Scientist: The target is a TonB C-terminal domain-containing protein from Flavobacterium: MLKKFLFSVVFSMAFTMACIAQETETVQNPTSVAENAVAVFPKFQGGDHKLSLNKYAMKHYVIPNGFQGKGVLIVDFTIDTKGKVKNIRVINDLGYGSAESAIKLLKKMPRWTPAYNAKGEPIEFINQLKITMSNLSQPVQH

The starting minibinder is: MLEAYLDQMDGYGNAEVDFEDPDGNRYRLEKNRLSPNRVRLRLYITKRDGRPYLLRFEFDDPAPQ

Here is the predicted structure of the unmutated complex.
Amino acid sequence: MLKKFLFSVVFSMAFTMACIAQETETVQNPTSVAENAVAVFPKFQGGDHKLSLNKYAMKHYVIPNGFQGKGVLIVDFTIDTKGKVKNIRVINDLGYGSAESAIKLLKKMPRWTPAYNAKGEPIEFINQLKITMSNLSQPVQH
Amino acid sequence: MLEAYLDQMDGYGNAEVDFEDPDGNRYRLEKNRLSPNRVRLRLYITKRDGRPYLLRFEFDDPAPQ
Repeated sequence: MLKKFLFSVVFSMAFTMACIAQETETVQNPTSVAENAVAVFPKFQGGDHKLSLNKYAMKHYVIPNGFQGKGVLIVDFTIDTKGKVKNIRVINDLGYGSAESAIKLLKKMPRWTPAYNAKGEPIEFINQLKITMSNLSQPVQH
Repeated sequence: MLEAYLDQMDGYGNAEVDFEDPDGNRYRLEKNRLSPNRVRLRLYITKRDGRPYLLRFEFDDPAPQ
């Protein structure tokens, strides 16, 4: 009787320690997200990742012949740990070849300086090219 | 030559420039600071045949040191 009860109590405390370990793992999940946080944003040709991207796009974007769209062209891309552009993904296309022109622009980009985490390790970074485009030829009703 | 005009747009304040390329297309490049942290770039393009386009870029750009 007594030895069985003492063994049972010790066994219950071992289960409690396993629960504590599981709870600790759960708490670590939010911390692991912080470990992937951007400490240093990517740079392009030594410039800020937003300013330099948008200057490059303004310089190199070719409006497709016959473009008659109006709206916001949105293309996501990833800067990998080596600074290469990959995973180009069209989020919003205006048609007329406008997204294809953005894809060509992004594929020709020179290597970036990648993003880094707080430990100084290079990390992948999702960037976005967003161009509001208009054909300013006003539609004239007959 | 567009890149040289874009470099003139790197300052904090507003700026604009007009130019023409060898093919006869005309450009107006404008930079407007909308707030201490936000910038708009506009490129007006008039093609040689008269077709007018606007490209607009708007993004966060914190004040420089």

Colleague: Every structure and outcome here comes from computer prediction, and none is measured.

Scientist: What does L6F/F57L do? Binder L6 touches target K55, M58 and K59, and binder F57 lies against target N54, A57, M58 and I131.

Colleague: It ranks lower than the start. F6 loses target K55, and L57 loses target A57. The fit against the target helix may suffer, but either edit could be responsible.

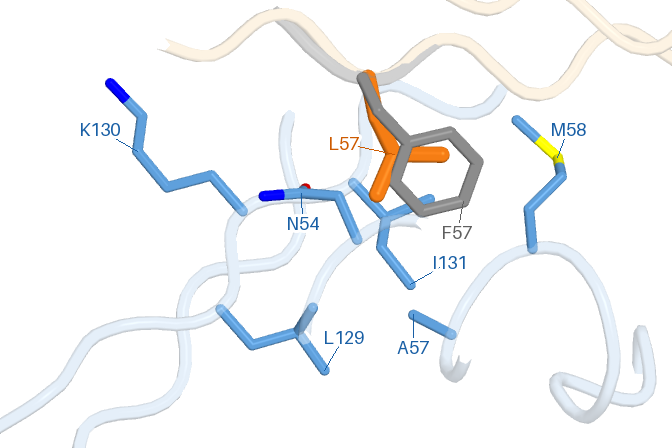
F57L, with the old side chain gray, the new one orange, and target residues including N54, A57, M58 and I131 blue. Each close-up shows one of several predicted models, with close polar atoms joined by dashes; the text goes by what most predictions agree on, which may be fewer bonds.

Scientist: And F57Y/F59H? Both replace phenylalanines on binder strand 4, where F59 meets target K50, L51 and N54.

Colleague: That mutant comes out far behind in the prediction. The binder sits differently, and neither new residue holds a steady contact. Polar groups may be unwelcome where these rings packed.

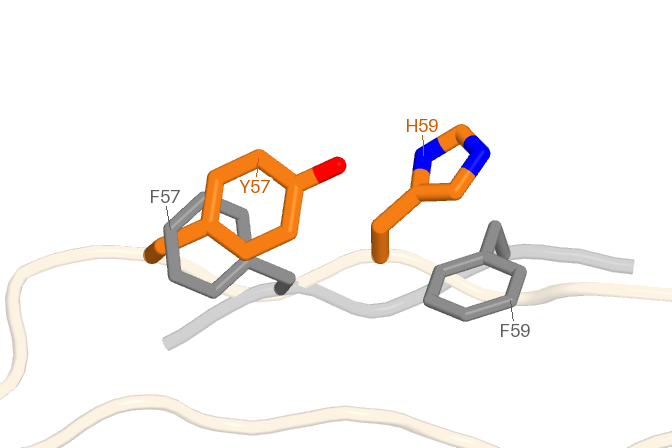
F57Y/F59H, with the old binder laid onto the new pose.

Scientist: What about E3Y/F59Y? Besides that same ring, it changes E3 in binder helix 1, which forms a salt bridge with target K59.

Colleague: It is predicted to weaken binding greatly. Y3 touches target K59 without the bridge, while Y59 keeps the old ring's neighbours. The lost charge pair or the extra hydroxyl at 59 could be costly.

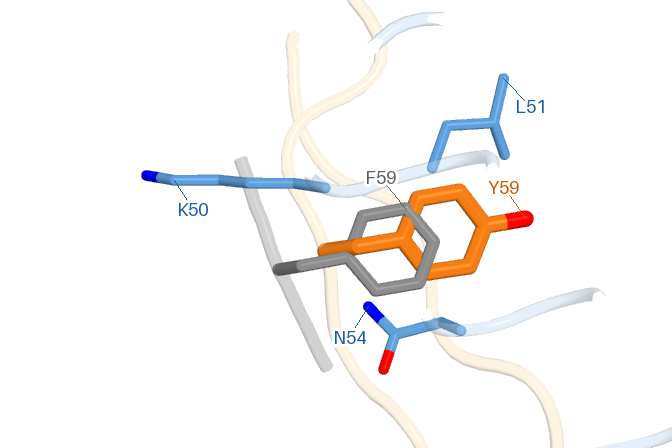
F59Y beside target K50, L51 and N54.

Scientist: How does D10R/Y53L fare? Binder D10 pairs with target K55, and binder Y53 rests against target I63, F67 and N135.

Colleague: It ranks far lower. The binder cannot be placed with confidence, so its contacts are unknown. Repulsion from target K55 and loss of aromatic packing are both plausible causes.

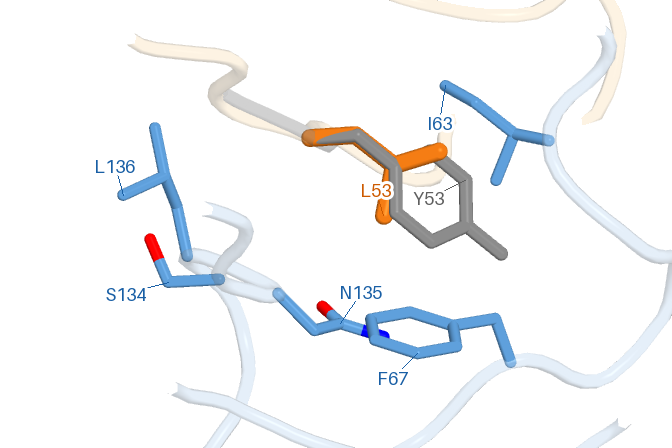
Y53L with target I63, F67 and N135.

Scientist: Suppose F57L returns in R56E/F57L? Binder R56 touches target T132, and their backbones hydrogen-bond.

Colleague: The ranking is about unchanged, so the start remains the running best. Both positions keep their contacts. Leucine seems tolerable at 57, which casts suspicion on the earlier L6F, unless R56E compensates here.

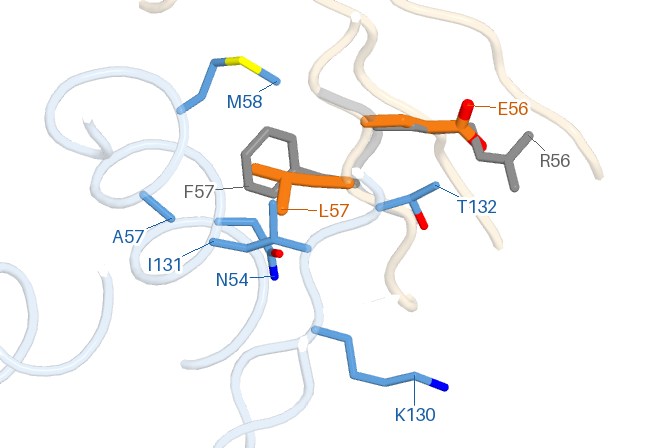
R56E/F57L near target N54, M58, I131 and T132.

Scientist: And F59Y within L54F/F59Y? Binder L54 pairs its backbone with target S134 and touches target L136.

Colleague: This is predicted to destabilize the complex greatly. F54 keeps those contacts, but binder Y59 loses target K50, and binder Y53 loses target F67. F59Y is common to two large losses, making it the suspect, though it never appears alone.

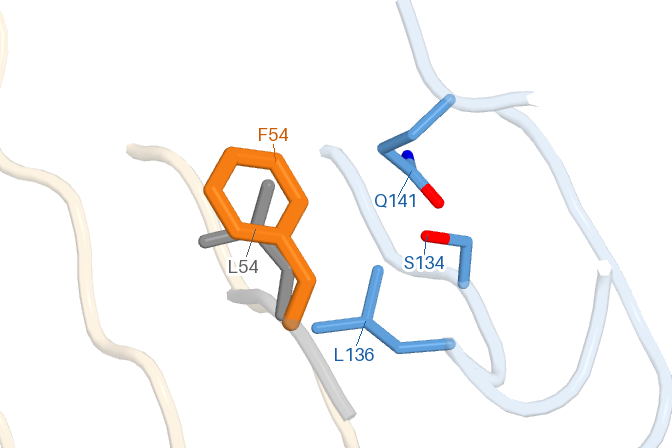
L54F beside target S134, L136 and Q141.

Scientist: What happens with P52Q/D61Y? Binder P52 lies against target L136 and S137, with a backbone bond to L136. Binder loop residue D61 is near target D48.

Colleague: It comes out ahead in the prediction and becomes the running best, so both edits carry forward. Q52 adds backbone bonding with target S137, and binder Y61 contacts target D48 and L51. Unlike proline, glutamine has a backbone NH to donate, which may extend the strand pairing, while tyrosine removes a like-charge encounter. Either could explain the gain.

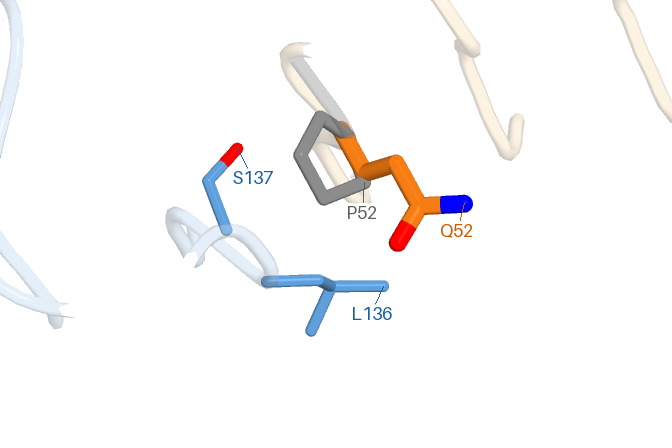
P52Q near target L136 and S137, with the old binder laid onto the new pose.

Scientist: From there, what about F57I/D60N? Binder F57 lies on the target helix and I131, while binder D60 only grazes target K50.

Colleague: It ranks about level with the running best. I57 loses target A57 but keeps its other partners, and N60 stays marginal. Another hydrophobic side chain apparently serves at 57.

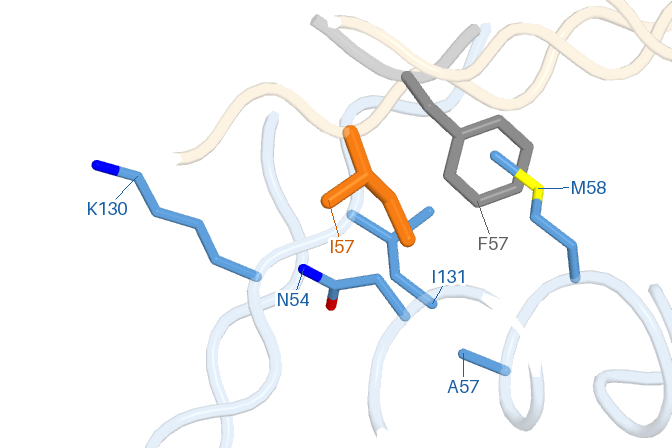
F57I among target N54, A57, M58 and I131.

Scientist: And D7N/Y61V? Binder D7 now only brushes target K55, and binder Y61 leans on target D48 and L51.

Colleague: Predicted binding hardly changes. N7 and V61 just reach those partners, and binder P62 gains contact with target D48. The ring at 61 looks dispensable.

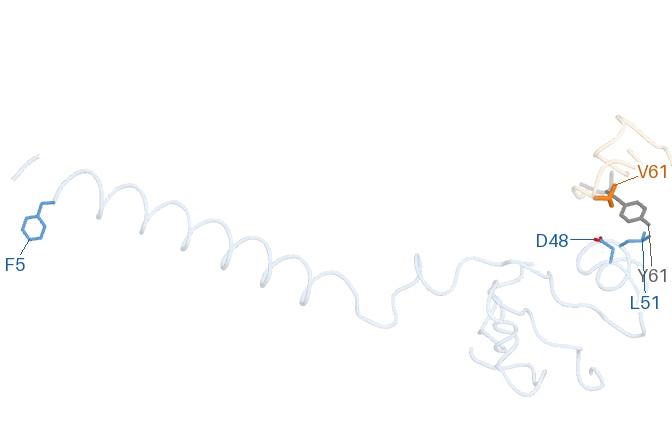
Y61V with target F5, D48 and L51.

Scientist: What of G50H/P64L? Binder G50 skims target S137, and binder P64 has no lasting contact.

Colleague: The mutant comes out about even. H50 remains peripheral and L64 finds no steady partner, which probably explains the indifference.

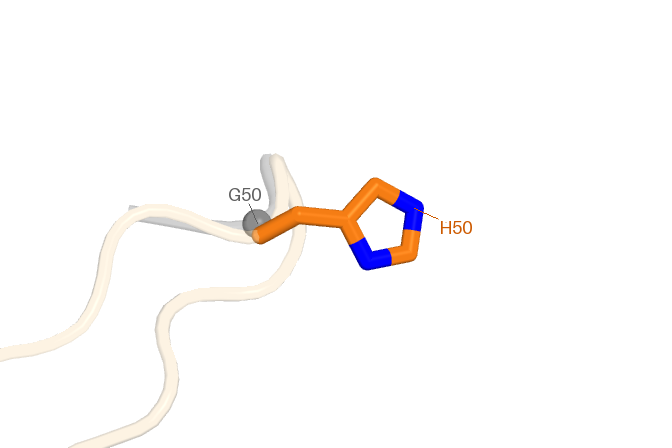
G50H, with no target residue close enough to draw.

Scientist: How about E3N/F59D? That alters the binder's bridge to target K59 and its ring against target K50, L51 and N54.

Colleague: Binding is predicted to weaken. N3 keeps contact but loses the bridge. D59 forms a salt bridge with target K50, yet gives up L51 and N54. The new charge pair apparently cannot repay those losses.

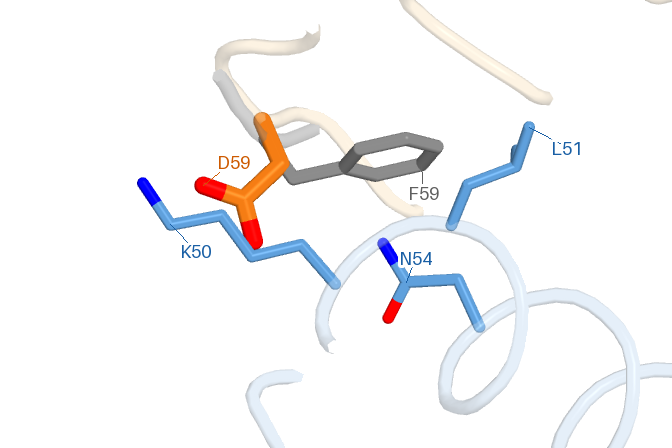
F59D beside target K50, L51 and N54.

Scientist: And N37D/Y61F? Binder N37 is in a loop without steady target contact, while binder Y61 meets target D48 and L51.

Colleague: It ranks much the same. D37 stays unengaged and F61 keeps both partners, suggesting that the hydroxyl adds little.

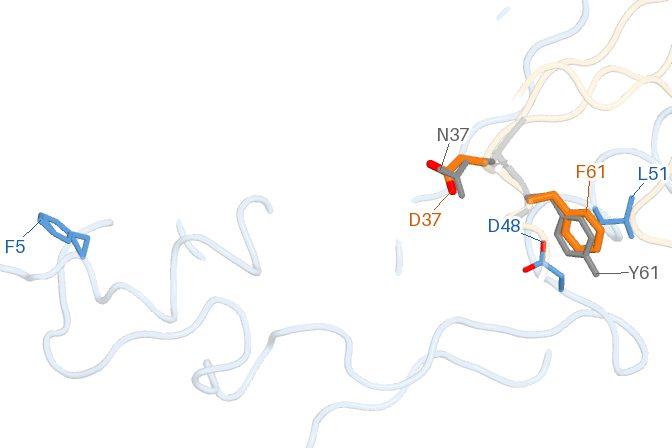
N37D/Y61F with target F5, D48 and L51.

Scientist: What does L43A/Y61R do? It changes that tyrosine again, along with L43 on binder strand 3, which touches target M58.

Colleague: It falls behind in the prediction. A43 still reaches target M58, while R61 keeps target L51 but forms no bridge with D48. Thinner packing from alanine or a poorly suited arginine could be the cause.

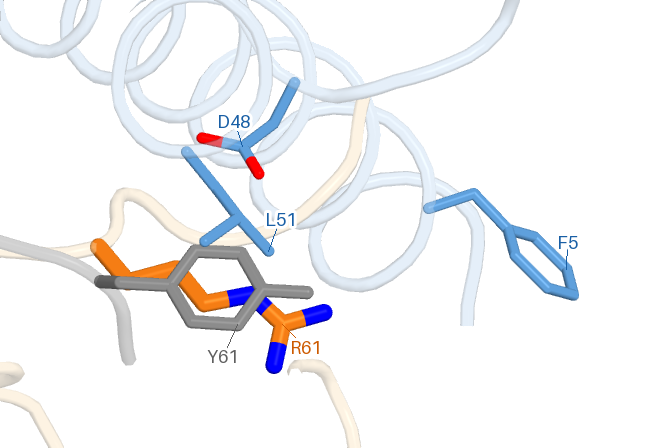
Y61R near target F5, D48 and L51.

Scientist: And E3W/D10K? Binder E3 bridges to target K59, and in the running best D10 only grazes target L51.

Colleague: The predicted stability is similar. W3 lies against target M58 and K59, and K10 has no steady contact. New packing may offset the lost bridge, or these charges may matter little.

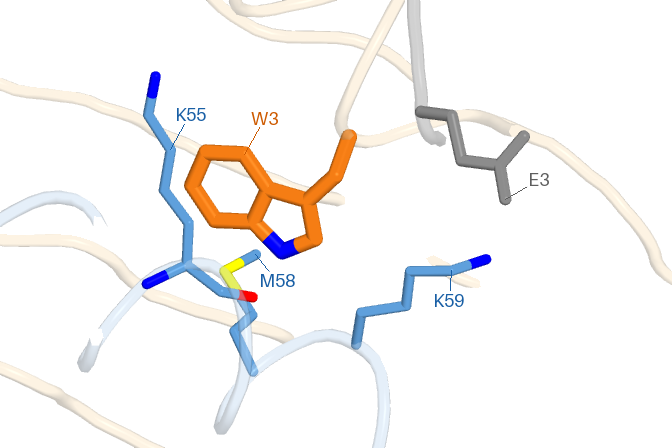
E3W beside target K55, M58 and K59.

Scientist: What about E3G/L43Y, at the binder's contacts with target K59 and M58, respectively?

Colleague: It ranks about level. G3 scarcely reaches target K59, and Y43 maintains contact with target M58. The bridge seems expendable, which points toward binder position 59 in the losses with E3Y/F59Y and E3N/F59D.

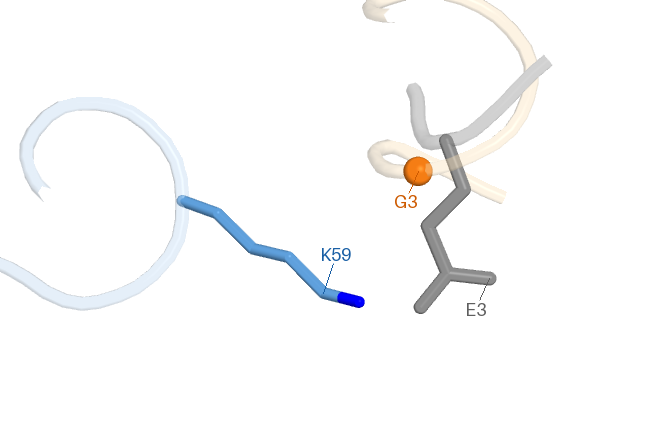
E3G near target K59.

Scientist: And D60E/Y61I? Binder D60 brushes target K50, and binder Y61 rests on target D48 and L51.

Colleague: There is little change in the prediction. Both new residues touch those partners only lightly. Since valine, phenylalanine and isoleucine all seem acceptable at 61, being uncharged may matter more than close packing.

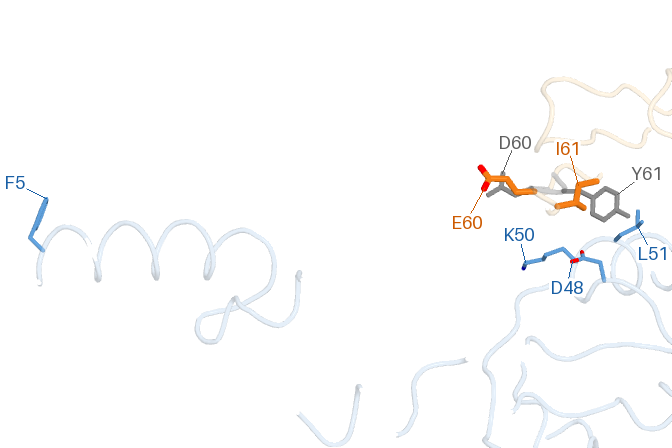
D60E/Y61I with target D48, K50 and L51.

Scientist: How does G13P/R56Q fare? Binder G13 is a loop residue with no steady target contact, and binder R56 pairs with target T132.

Colleague: It ranks far higher and becomes the running best. P13 makes no steady contact, and Q56 keeps the backbone bond and packing with target T132. Binder L2 gains target M58 as binder L41 loses it, and binder L55 trades target I131 for target Y61. These shifts do not clearly explain the gain. Proline may stiffen the loop, or glutamine may suit the paired strand, but neither edit is isolated.

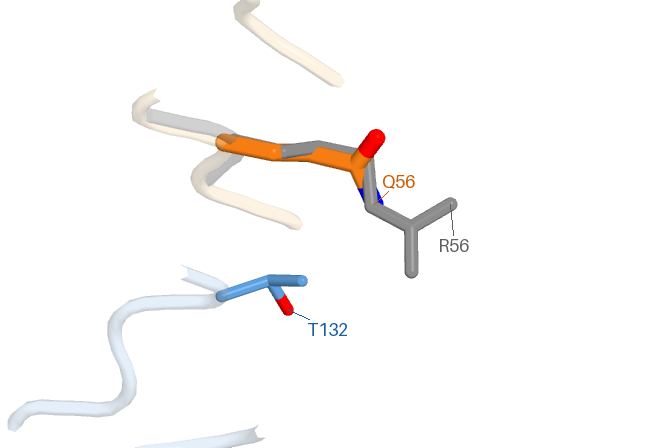
R56Q beside target T132.

Scientist: Which design is best overall?

Colleague: The one carrying G13P/P52Q/R56Q/D61Y, which ranks far higher than the start and has a confidently predicted interface: MLEAYLDQMDGYPNAEVDFEDPDGNRYRLEKNRLSPNRVRLRLYITKRDGRQYLLQFEFDYPAPQ

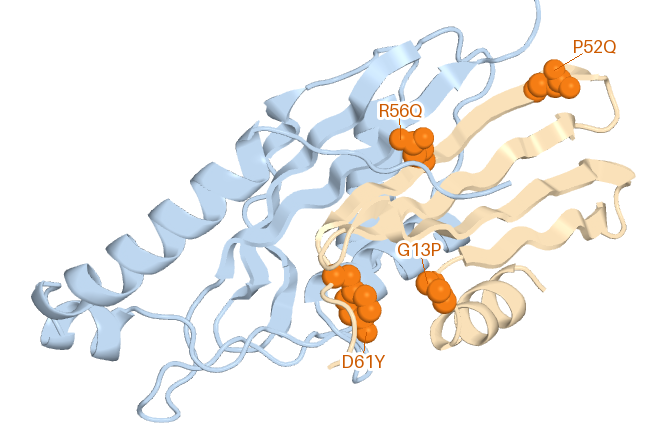
The final complex, with the target pale blue, the binder pale orange, and side chains that differ from the start as orange spheres.

Scientist: So what does this target want from a binder?

Colleague: The predictions favor a strand whose backbone at binder positions 52, 54 and 56 pairs with target T132, S134, L136 and S137. Glutamine at 52 and 56 is favored, though only seen alongside tyrosine at 61 and proline at 13, respectively.

They also favor broad hydrophobic cover: binder Y53 and L55 around target I63, and binder L6, L29, L43 and F57 around target M58. Leucine or isoleucine seems acceptable at 57. Position 59 appears stricter, preferring phenylalanine against target K50, L51 and N54, while 61 suits an uncharged, hydrophobic residue near target D48 and L51. The binder helix's salt bridges look secondary.

With the caution that every edit has a partner, the predictions argue against polar or charged replacements at binder 59, a charge at 61, and smaller side chains at 43 or 53.